Scientist: The target is a bacterial TonB-dependent receptor, and the binder is a 63-residue minibinder with three helices.

Target sequence: MSLRPIQLAVLCGGLAIGAVAGAPAHAETSIQISLKSRYLTLLDGGKVIGKYPIAIGAPESPTPAGSYAITKMDPAPTYHKKGKVIAPGPKNPVGVRYMAYVQIGTGEYAIHGTAWPSWVKLRSAVSLGCIRMLNNDVIQVFNRVNVGTPVVVTNN

Starting binder sequence: SEDDEDELALMALEYAGLSAESLKRRIDANKKRLKSATDPEERRLARQMIRILQALYDDKVSQ

The two are predicted to dock like this:
Amino acid sequence: MSLRPIQLAVLCGGLAIGAVAGAPAHAETSIQISLKSRYLTLLDGGKVIGKYPIAIGAPESPTPAGSYAITKMDPAPTYHKKGKVIAPGPKNPVGVRYMAYVQIGTGEYAIHGTAWPSWVKLRSAVSLGCIRMLNNDVIQVFNRVNVGTPVVVTNN
Amino acid sequence: SEDDEDELALMALEYAGLSAESLKRRIDANKKRLKSATDPEERRLARQMIRILQALYDDKVSQ
Repeated sequence: MSLRPIQLAVLCGGLAIGAVAGAPAHAETSIQISLKSRYLTLLDGGKVIGKYPIAIGAPESPTPAGSYAITKMDPAPTYHKKGKVIAPGPKNPVGVRYMAYVQIGTGEYAIHGTAWPSWVKLRSAVSLGCIRMLNNDVIQVFNRVNVGTPVVVTNN
Repeated sequence: SEDDEDELALMALEYAGLSAESLKRRIDANKKRLKSATDPEERRLARQMIRILQALYDDKVSQ
């Protein structure tokens, strides 16, 4: 059974880009996102196996706190906006990997790479709500999670 | 430079769908960020964001 992607979702209003559902190989991994510290922590069996700086939603478009789970994964996202199509890669606004974890209304929230590492290195609150990661960091997370992996977003 | 202009255009594309009202609120927020930030790189990025948002706002209200 496959779900065809229509386009790579740009945060908070994009359509889901469907990838083939992954196997449940990493049932013990989980993602914790702190909106206060602006770090993403990757856990395996309760043990921290990675901690990465992130950019988060601007105050005008805040990243919603809550308990979620990865709903789809795209190892080579194509960016579509305003008739422009940008191939996968480091110059793509969503970078090299895309992992959606909730749909709220018409908005899809995701963890993805970036074309602008400076915002992520500064842990800036600048996005429309999605979590931006350095491209090397998002690859590390992508390789250790699956559809269904918990994503817990907190303000603390 | 040409790379800087291409980067700004791509950054602007991310925000191009926002309403004029939303753009104005974000311009104001980034002006406040600029006033309070002490890190020079944070200040530089806030100025860059204001430039992008202002250009989008001006374009949207001229229609």

What does the site look like?

Colleague: The target offers aromatic and aliphatic surface at Tyr79, Trp116, Trp119, Leu122 and Leu128. Its charged groups include Lys81, Lys82, Lys84, Lys91, Arg132 and Glu60, and a loop presents backbone at Ala125 and Val126. All structures and binding outcomes here are computed, not measured.

Scientist: Each design is made from the best so far, the incumbent, and compared with it. What does L18K do, in the loop after the binder's helix 1?

Colleague: It is predicted to be harmful. Leu18 rests against the target's Leu128, and lysine puts a charge into that hydrophobic pairing. That may be the cost, but the mutant has no reliable pose to inspect.

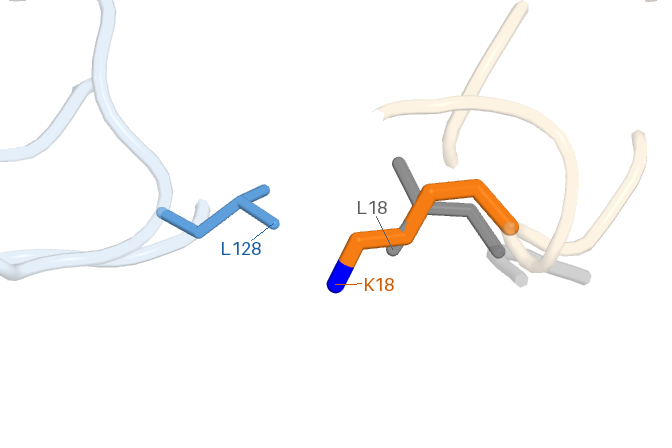
L18K beside target Leu128, with the old side chain in gray, the new one in orange and target residues in blue. Only one of the repeated predictions is pictured each time, with dashes for its possible hydrogen bonds; the text counts only contacts that most of the models share.

Scientist: And reversing a charge in helix 1, with E14K?

Colleague: That design underperforms in silico. Glu14 hydrogen-bonds to target Tyr79, lies against Trp116 and bonds through its backbone to Lys81. The mutant cannot be placed with confidence, though repulsion from this lysine- and arginine-rich surface is plausible.

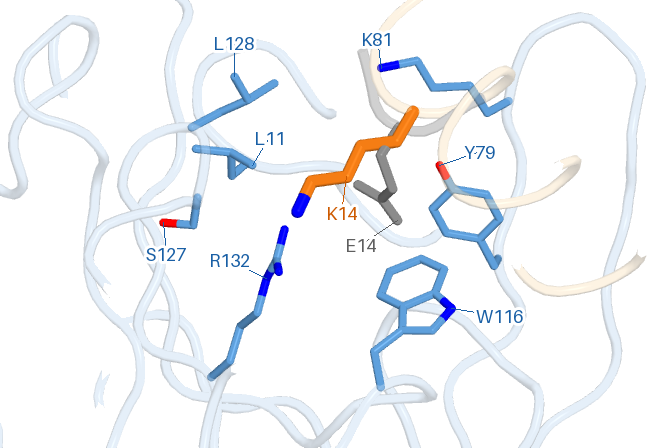
E14K laid onto the earlier design's pose, near target Tyr79, Lys81, Trp116 and Arg132.

Scientist: What about E7D, earlier in that helix?

Colleague: It is predicted to be helpful and joins the incumbent. Glu7 simply leans on target Trp116, whereas Asp7 forms a hydrogen bond with it. The shorter side chain seems to position the same acidic group better.

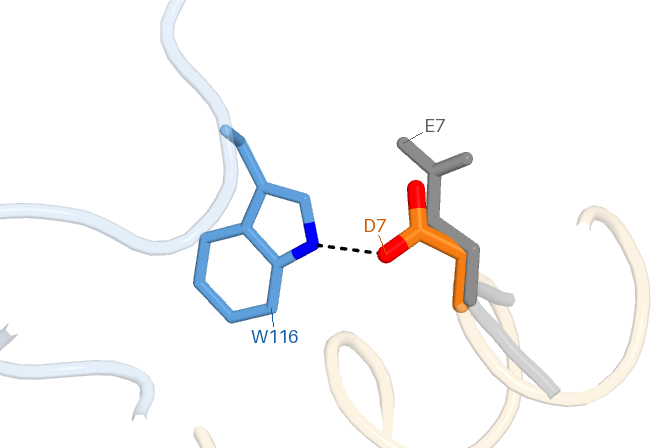
E7D next to target Trp116.

Scientist: With Asp7 in place, how does M11N fare, one turn along?

Colleague: It outperforms the incumbent in silico and is kept. Met11 packs against target Trp116 and Trp119, while Asn11 only grazes Ala115 and Trp116. Elsewhere, binder Asp7 trades its hydrogen bond for a salt bridge to target Lys91, and binder Arg33 gains contact with Trp119 and a bond to Ala125's backbone. Binder Leu10 leaves target Pro93 and Trp116. The benefit may come from this resettling more than from asparagine's own contacts.

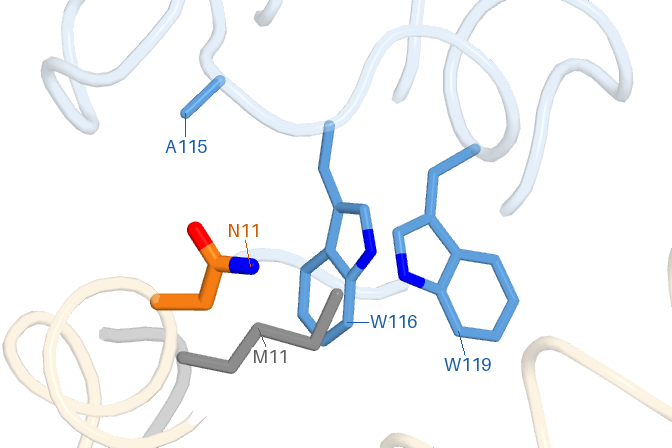
M11N with target Ala115, Trp116 and Trp119.

Scientist: Suppose N30R in helix 2 comes together with Q48N in helix 3.

Colleague: The pair is predicted to be very harmful. Asn30 only brushes target Trp119, but Gln48 both touches and hydrogen-bonds to Trp116. Arginine might crowd the interface, or asparagine might fall short of its partner. With no trustworthy pose and neither mutation seen alone, the cause stays open.

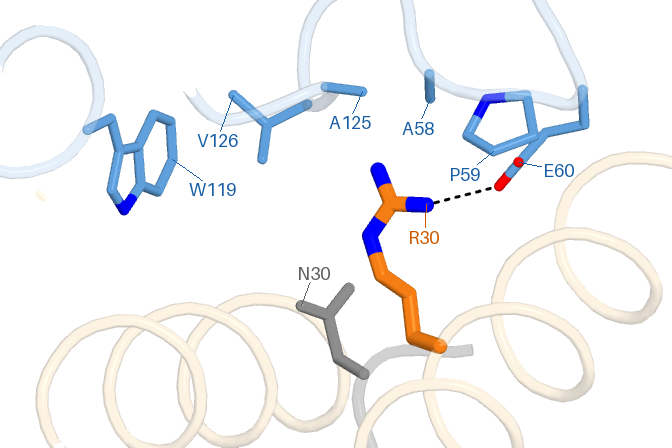
N30R near target Glu60, Trp119, Ala125 and Val126.

Scientist: How about M49L in helix 3?

Colleague: Leucine underperforms methionine in silico. Both sit against target Trp116 and Trp119, and binder Leu13 even gains a backbone hydrogen bond to Tyr79. The contacts don't explain this result.

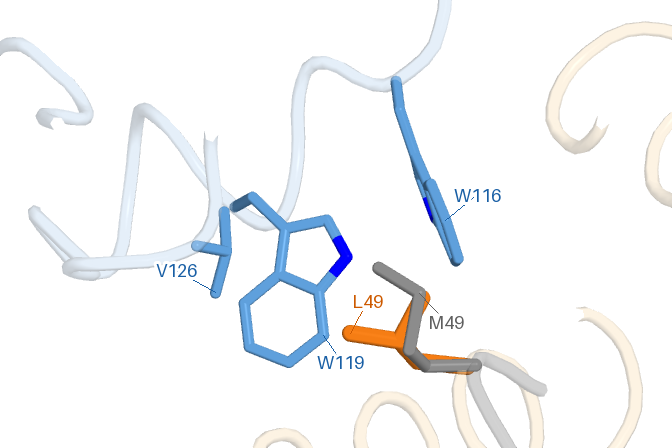
M49L with target Trp116, Trp119 and Val126.

Scientist: What happens when L13D adds an acid to helix 1?

Colleague: The mutation is predicted to be harmful. Leu13 spreads across target Tyr79, Lys81, Lys82 and Lys84. Asp13 makes a salt bridge with Lys81 and still meets Tyr79, but loses the other lysines, and new contacts from binder Leu8 and Glu14 don't compensate. Lysines have long hydrocarbon stems, and covering them may be worth more here than pairing with one charge.

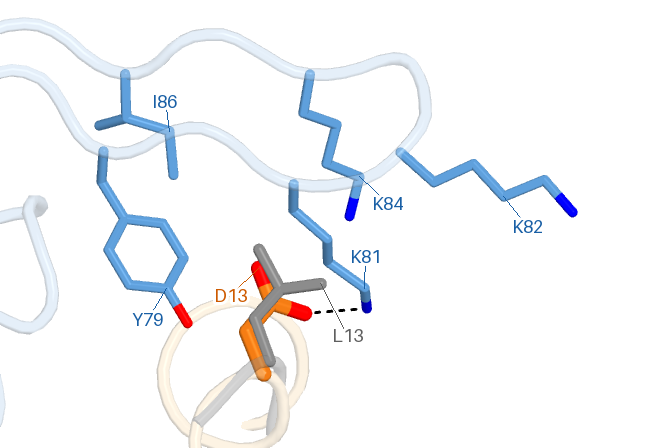
L13D among target Tyr79, Lys81, Lys82, Lys84 and Ile86.

Scientist: And E14H in helix 1 with E42A in helix 3?

Colleague: This design underperforms badly in silico. In the incumbent, Glu14 touches target Leu128 and forms a salt bridge with Arg132, while Glu42 lies against Leu122. Disturbing both patches could be responsible, but no dependable pose shows what the replacements do.

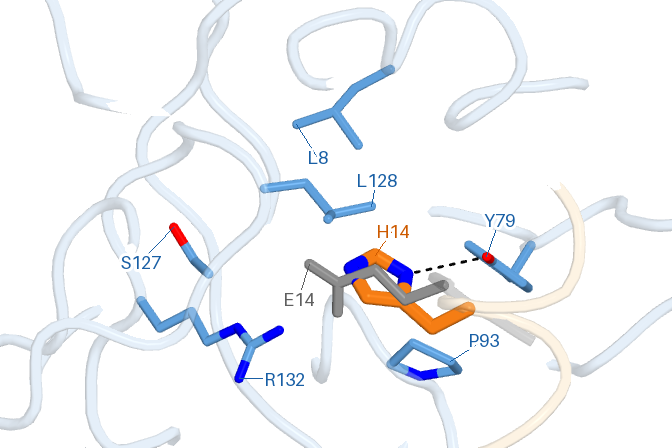
E14H near target Tyr79, Pro93, Leu128 and Arg132.

Scientist: What does Q48W do in helix 3?

Colleague: It is predicted to be strongly harmful. It removes the amide that hydrogen-bonds to target Trp116, and the mutant's placement is uncertain. Since the design containing Q48N also suffers, glutamine's combination of reach and polarity may matter here.

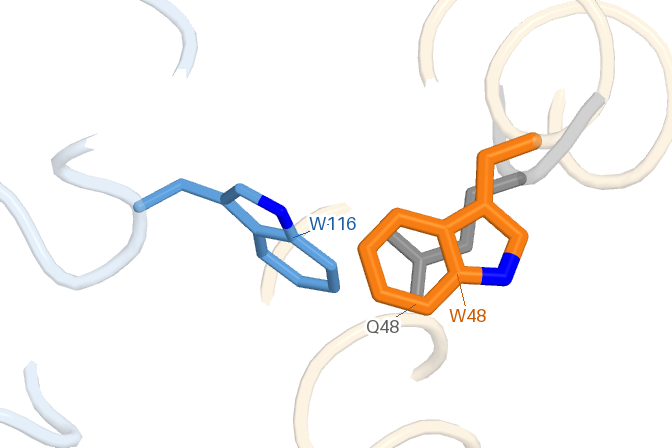
Q48W beside target Trp116.

Scientist: Take two mutations in that same helix, E42V and I52H.

Colleague: Together they underperform by a wide margin in silico. Val42 keeps glutamate's contact with target Leu122, but His52 finds no lasting partner where Ile52 packs against Trp116. Binder Leu13 also slips off target Lys84. Lost hydrophobic cover on the tryptophan is a reasonable suspect, although the two effects aren't separated.

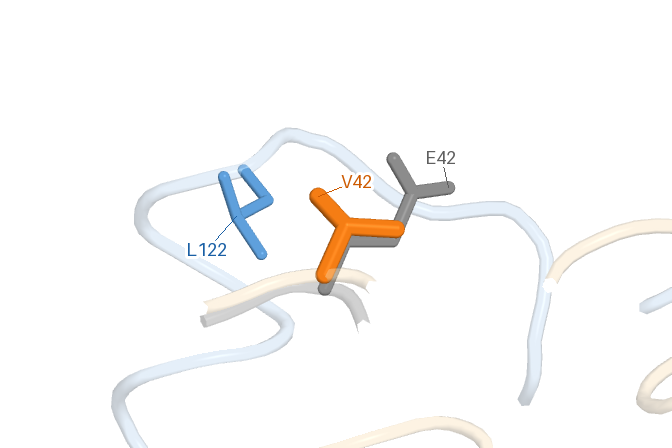
E42V next to target Leu122.

Scientist: What if L13D is combined with R26S in helix 2?

Colleague: The combination is predicted to be very harmful. It replaces both the leucine lying across the target's lysines and an arginine that contacts target Glu60 and hydrogen-bonds to Ser61. No convincing pose emerges. L13D alone costs less, which suggests that losing Arg26 adds to the damage.

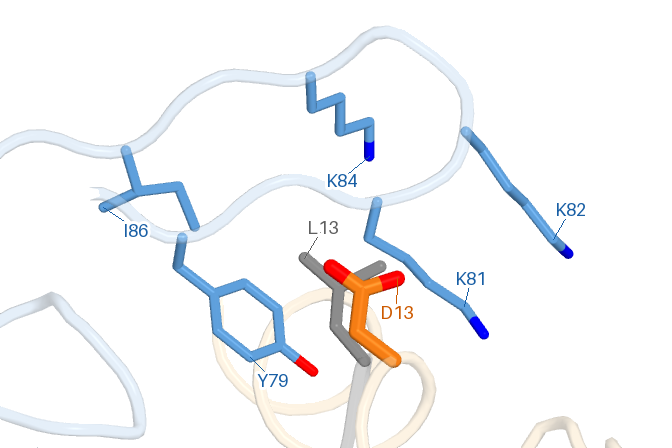
L13D with target Tyr79, Lys81, Lys82, Lys84 and Ile86.

Scientist: Y15F takes a hydroxyl off helix 1. How does it compare?

Colleague: It greatly underperforms in silico. Tyr15 hydrogen-bonds to the target's Arg132 and the backbone of Val126, with its ring against Leu128. Phe15 retains the ring contact but makes neither bond, so the hydroxyl appears to be an important anchor.

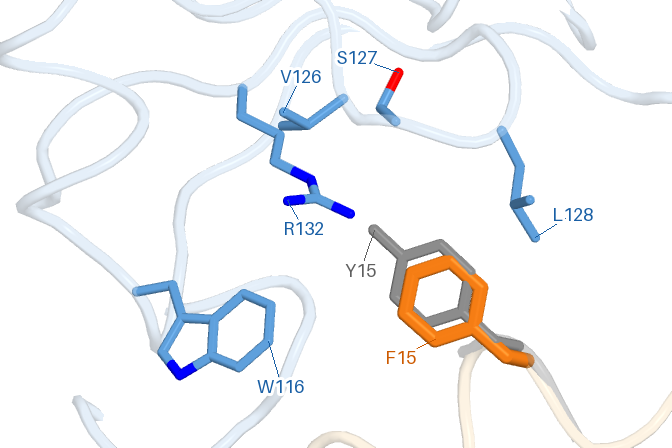
Y15F near target Val126, Leu128 and Arg132.

Scientist: And R33K, exchanging positive side chains in helix 2?

Colleague: Lysine is predicted to be harmful there. Arg33 lies against target Trp119 and bonds to Ala125's backbone, whereas Lys33 scarcely reaches Ala125. Binder Glu41 also loses a hydrogen bond to target Ser118, and binder Met49 loses Trp116. Arginine's flat guanidinium group can pack and donate hydrogen bonds at once, which charge alone probably can't replace.

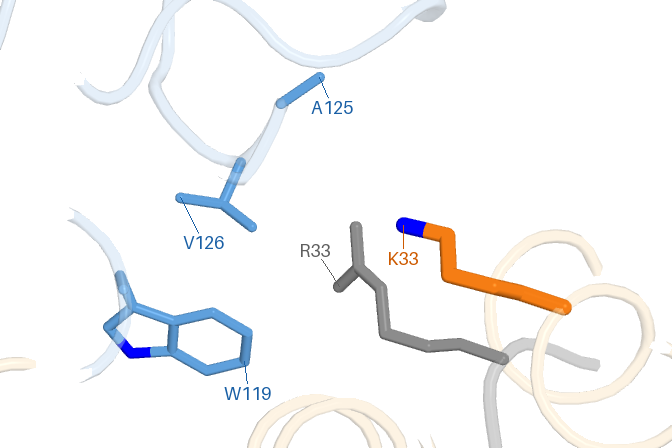
R33K with target Trp119, Ala125 and Val126.

Scientist: Back in helix 1, what about L13M?

Colleague: In silico, it underperforms the incumbent. Met13 keeps target Tyr79, Lys81 and Lys84 but exchanges Lys82 for Ile86. Aspartate also loses Lys82, so leucine's branched shape may fit this patch better than either replacement.

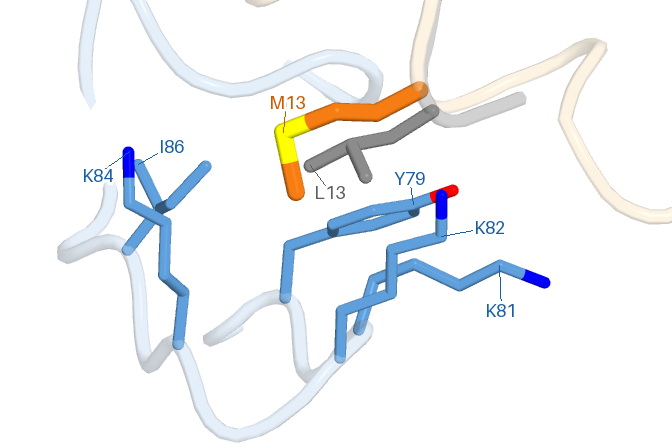
L13M among target Tyr79, Lys81, Lys82, Lys84 and Ile86.

Scientist: How does E14H fare alongside L23Y in helix 2?

Colleague: That design far outperforms the incumbent in silico, and both mutations carry forward. His14 gives up glutamate's salt bridge to target Arg132 and keeps Leu128. It also nestles against Tyr79, Pro93 and Trp116, hydrogen-bonds to Tyr79 and bonds through its backbone to Lys81. Binder Leu10 regains target Pro93 and Trp116, and binder Ala16 adds a backbone bond to Lys81. In exchange, the binder's Asp7, Leu18 and Met49 lose target Lys91, Leu128 and Trp116, respectively.

Scientist: Can the two mutations be told apart?

Colleague: Not cleanly. A polar ring plausibly suits that aromatic pocket, and neither Leu23 nor Tyr23 holds a stable contact with the target. Yet E14H does poorly when paired with E42A, and Tyr23 could act indirectly through the binder's fold. The credit belongs to the pair.

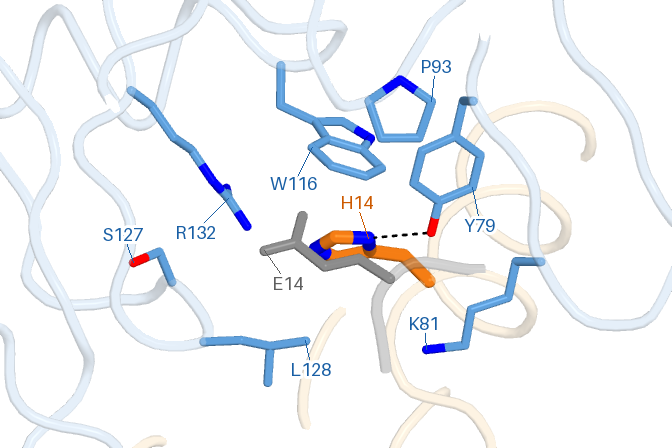
E14H with target Tyr79, Lys81, Pro93, Trp116, Leu128 and Arg132.

Scientist: On this incumbent, what does E42A do alone?

Colleague: It is predicted to be harmful. Glu42 rests on target Leu122, which alanine hardly reaches. Glutamate's methylene groups probably supply useful packing.

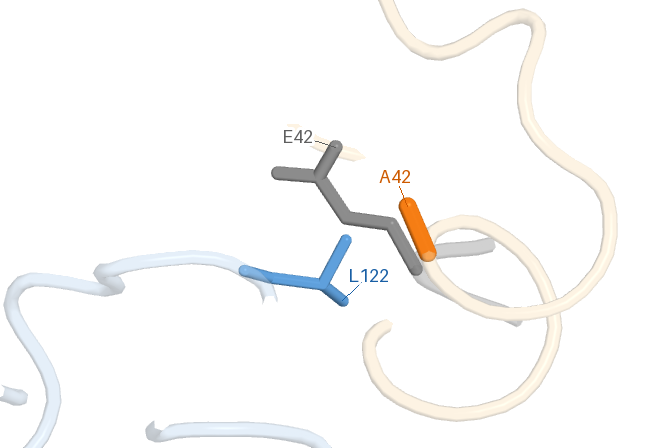
E42A beside target Leu122.

Scientist: And E42A with E2Q, near the start of helix 1?

Colleague: That pair also underperforms in silico. Neither Glu2 nor Gln2 engages the target consistently, and Ala42 again only skims Leu122. There is no sign that E2Q makes up for the shortened side chain.

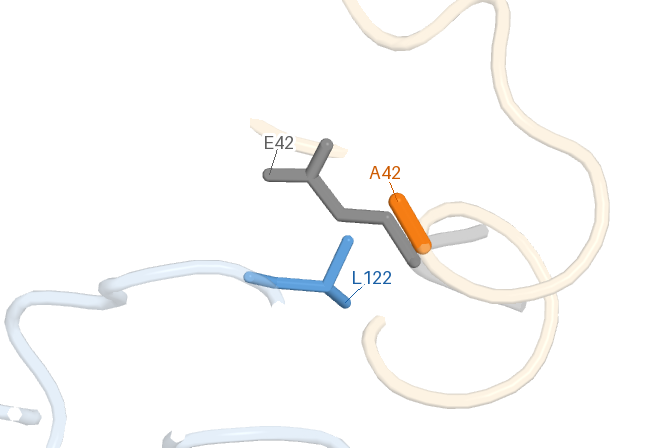
E42A and target Leu122.

Scientist: What about two tryptophans in helix 3, E42W and L45W?

Colleague: They are predicted to be severely harmful. Position 42 moves from target Leu122 to Ala125 and Val126, while position 45 keeps Trp119 but swaps Ser118 for Val126. Binder Arg33 gains a salt bridge to target Glu60, and binder Glu41 picks up Leu122. However, binder Tyr15 loses its bond to Arg132, and the binder's Arg25 and Arg33 lose their packing against Glu60 and Trp119, respectively. The combined bulk seems to displace existing anchors.

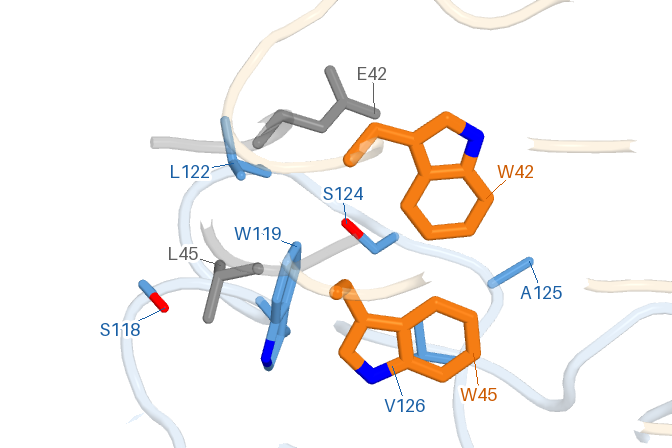
L45W and E42W near target Ser118, Trp119, Leu122, Ala125 and Val126.

Scientist: Which design is best overall?

Colleague: The one carrying E7D, M11N, E14H and L23Y. It far outperforms the start in silico, with a confidently predicted interface in which binder Asp7 again hydrogen-bonds to target Trp116.

Its sequence: SEDDEDDLALNALHYAGLSAESYKRRIDANKKRLKSATDPEERRLARQMIRILQALYDDKVSQ

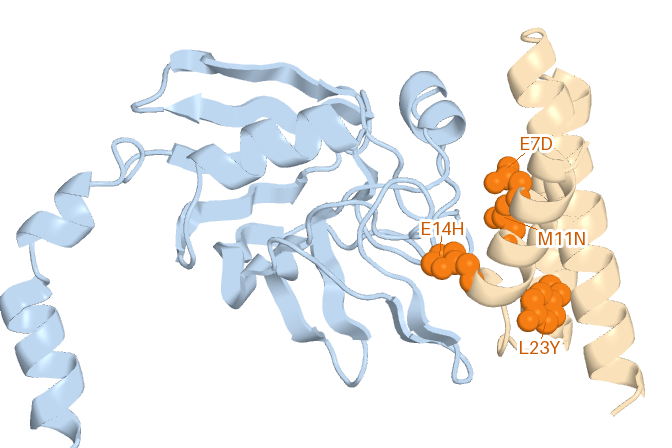
The whole final complex, with the target in pale blue, the binder in pale orange and side chains that differ from the start as orange spheres.

Scientist: So what does this target want from a binder?

Colleague: The predictions favor close packing combined with well-placed hydrogen bonds. On the binder's helix 1, that means a short acid at 7, asparagine over methionine at 11, leucine at 13 across the target's lysines, and tyrosine at 15 to bond with target Val126 and Arg132. Histidine at 14, by target Tyr79 and Trp116, is favored in company with binder Tyr23.

On helix 2, they favor arginine at 33 against target Trp119 and Ala125, and probably arginine at 26 by Glu60 and Ser61. On helix 3, they favor keeping Glu42 against target Leu122, Leu45 and Met49 against Trp119, and glutamine at 48.

They argue against adding tryptophan bulk to helix 3, putting lysine at 14 or 18, and trading Leu13's broad packing for a salt bridge. Even conservative swaps such as Y15F, R33K and M49L reduce predicted binding, so a side chain's exact shape and bonding groups deserve as much attention as its chemical class.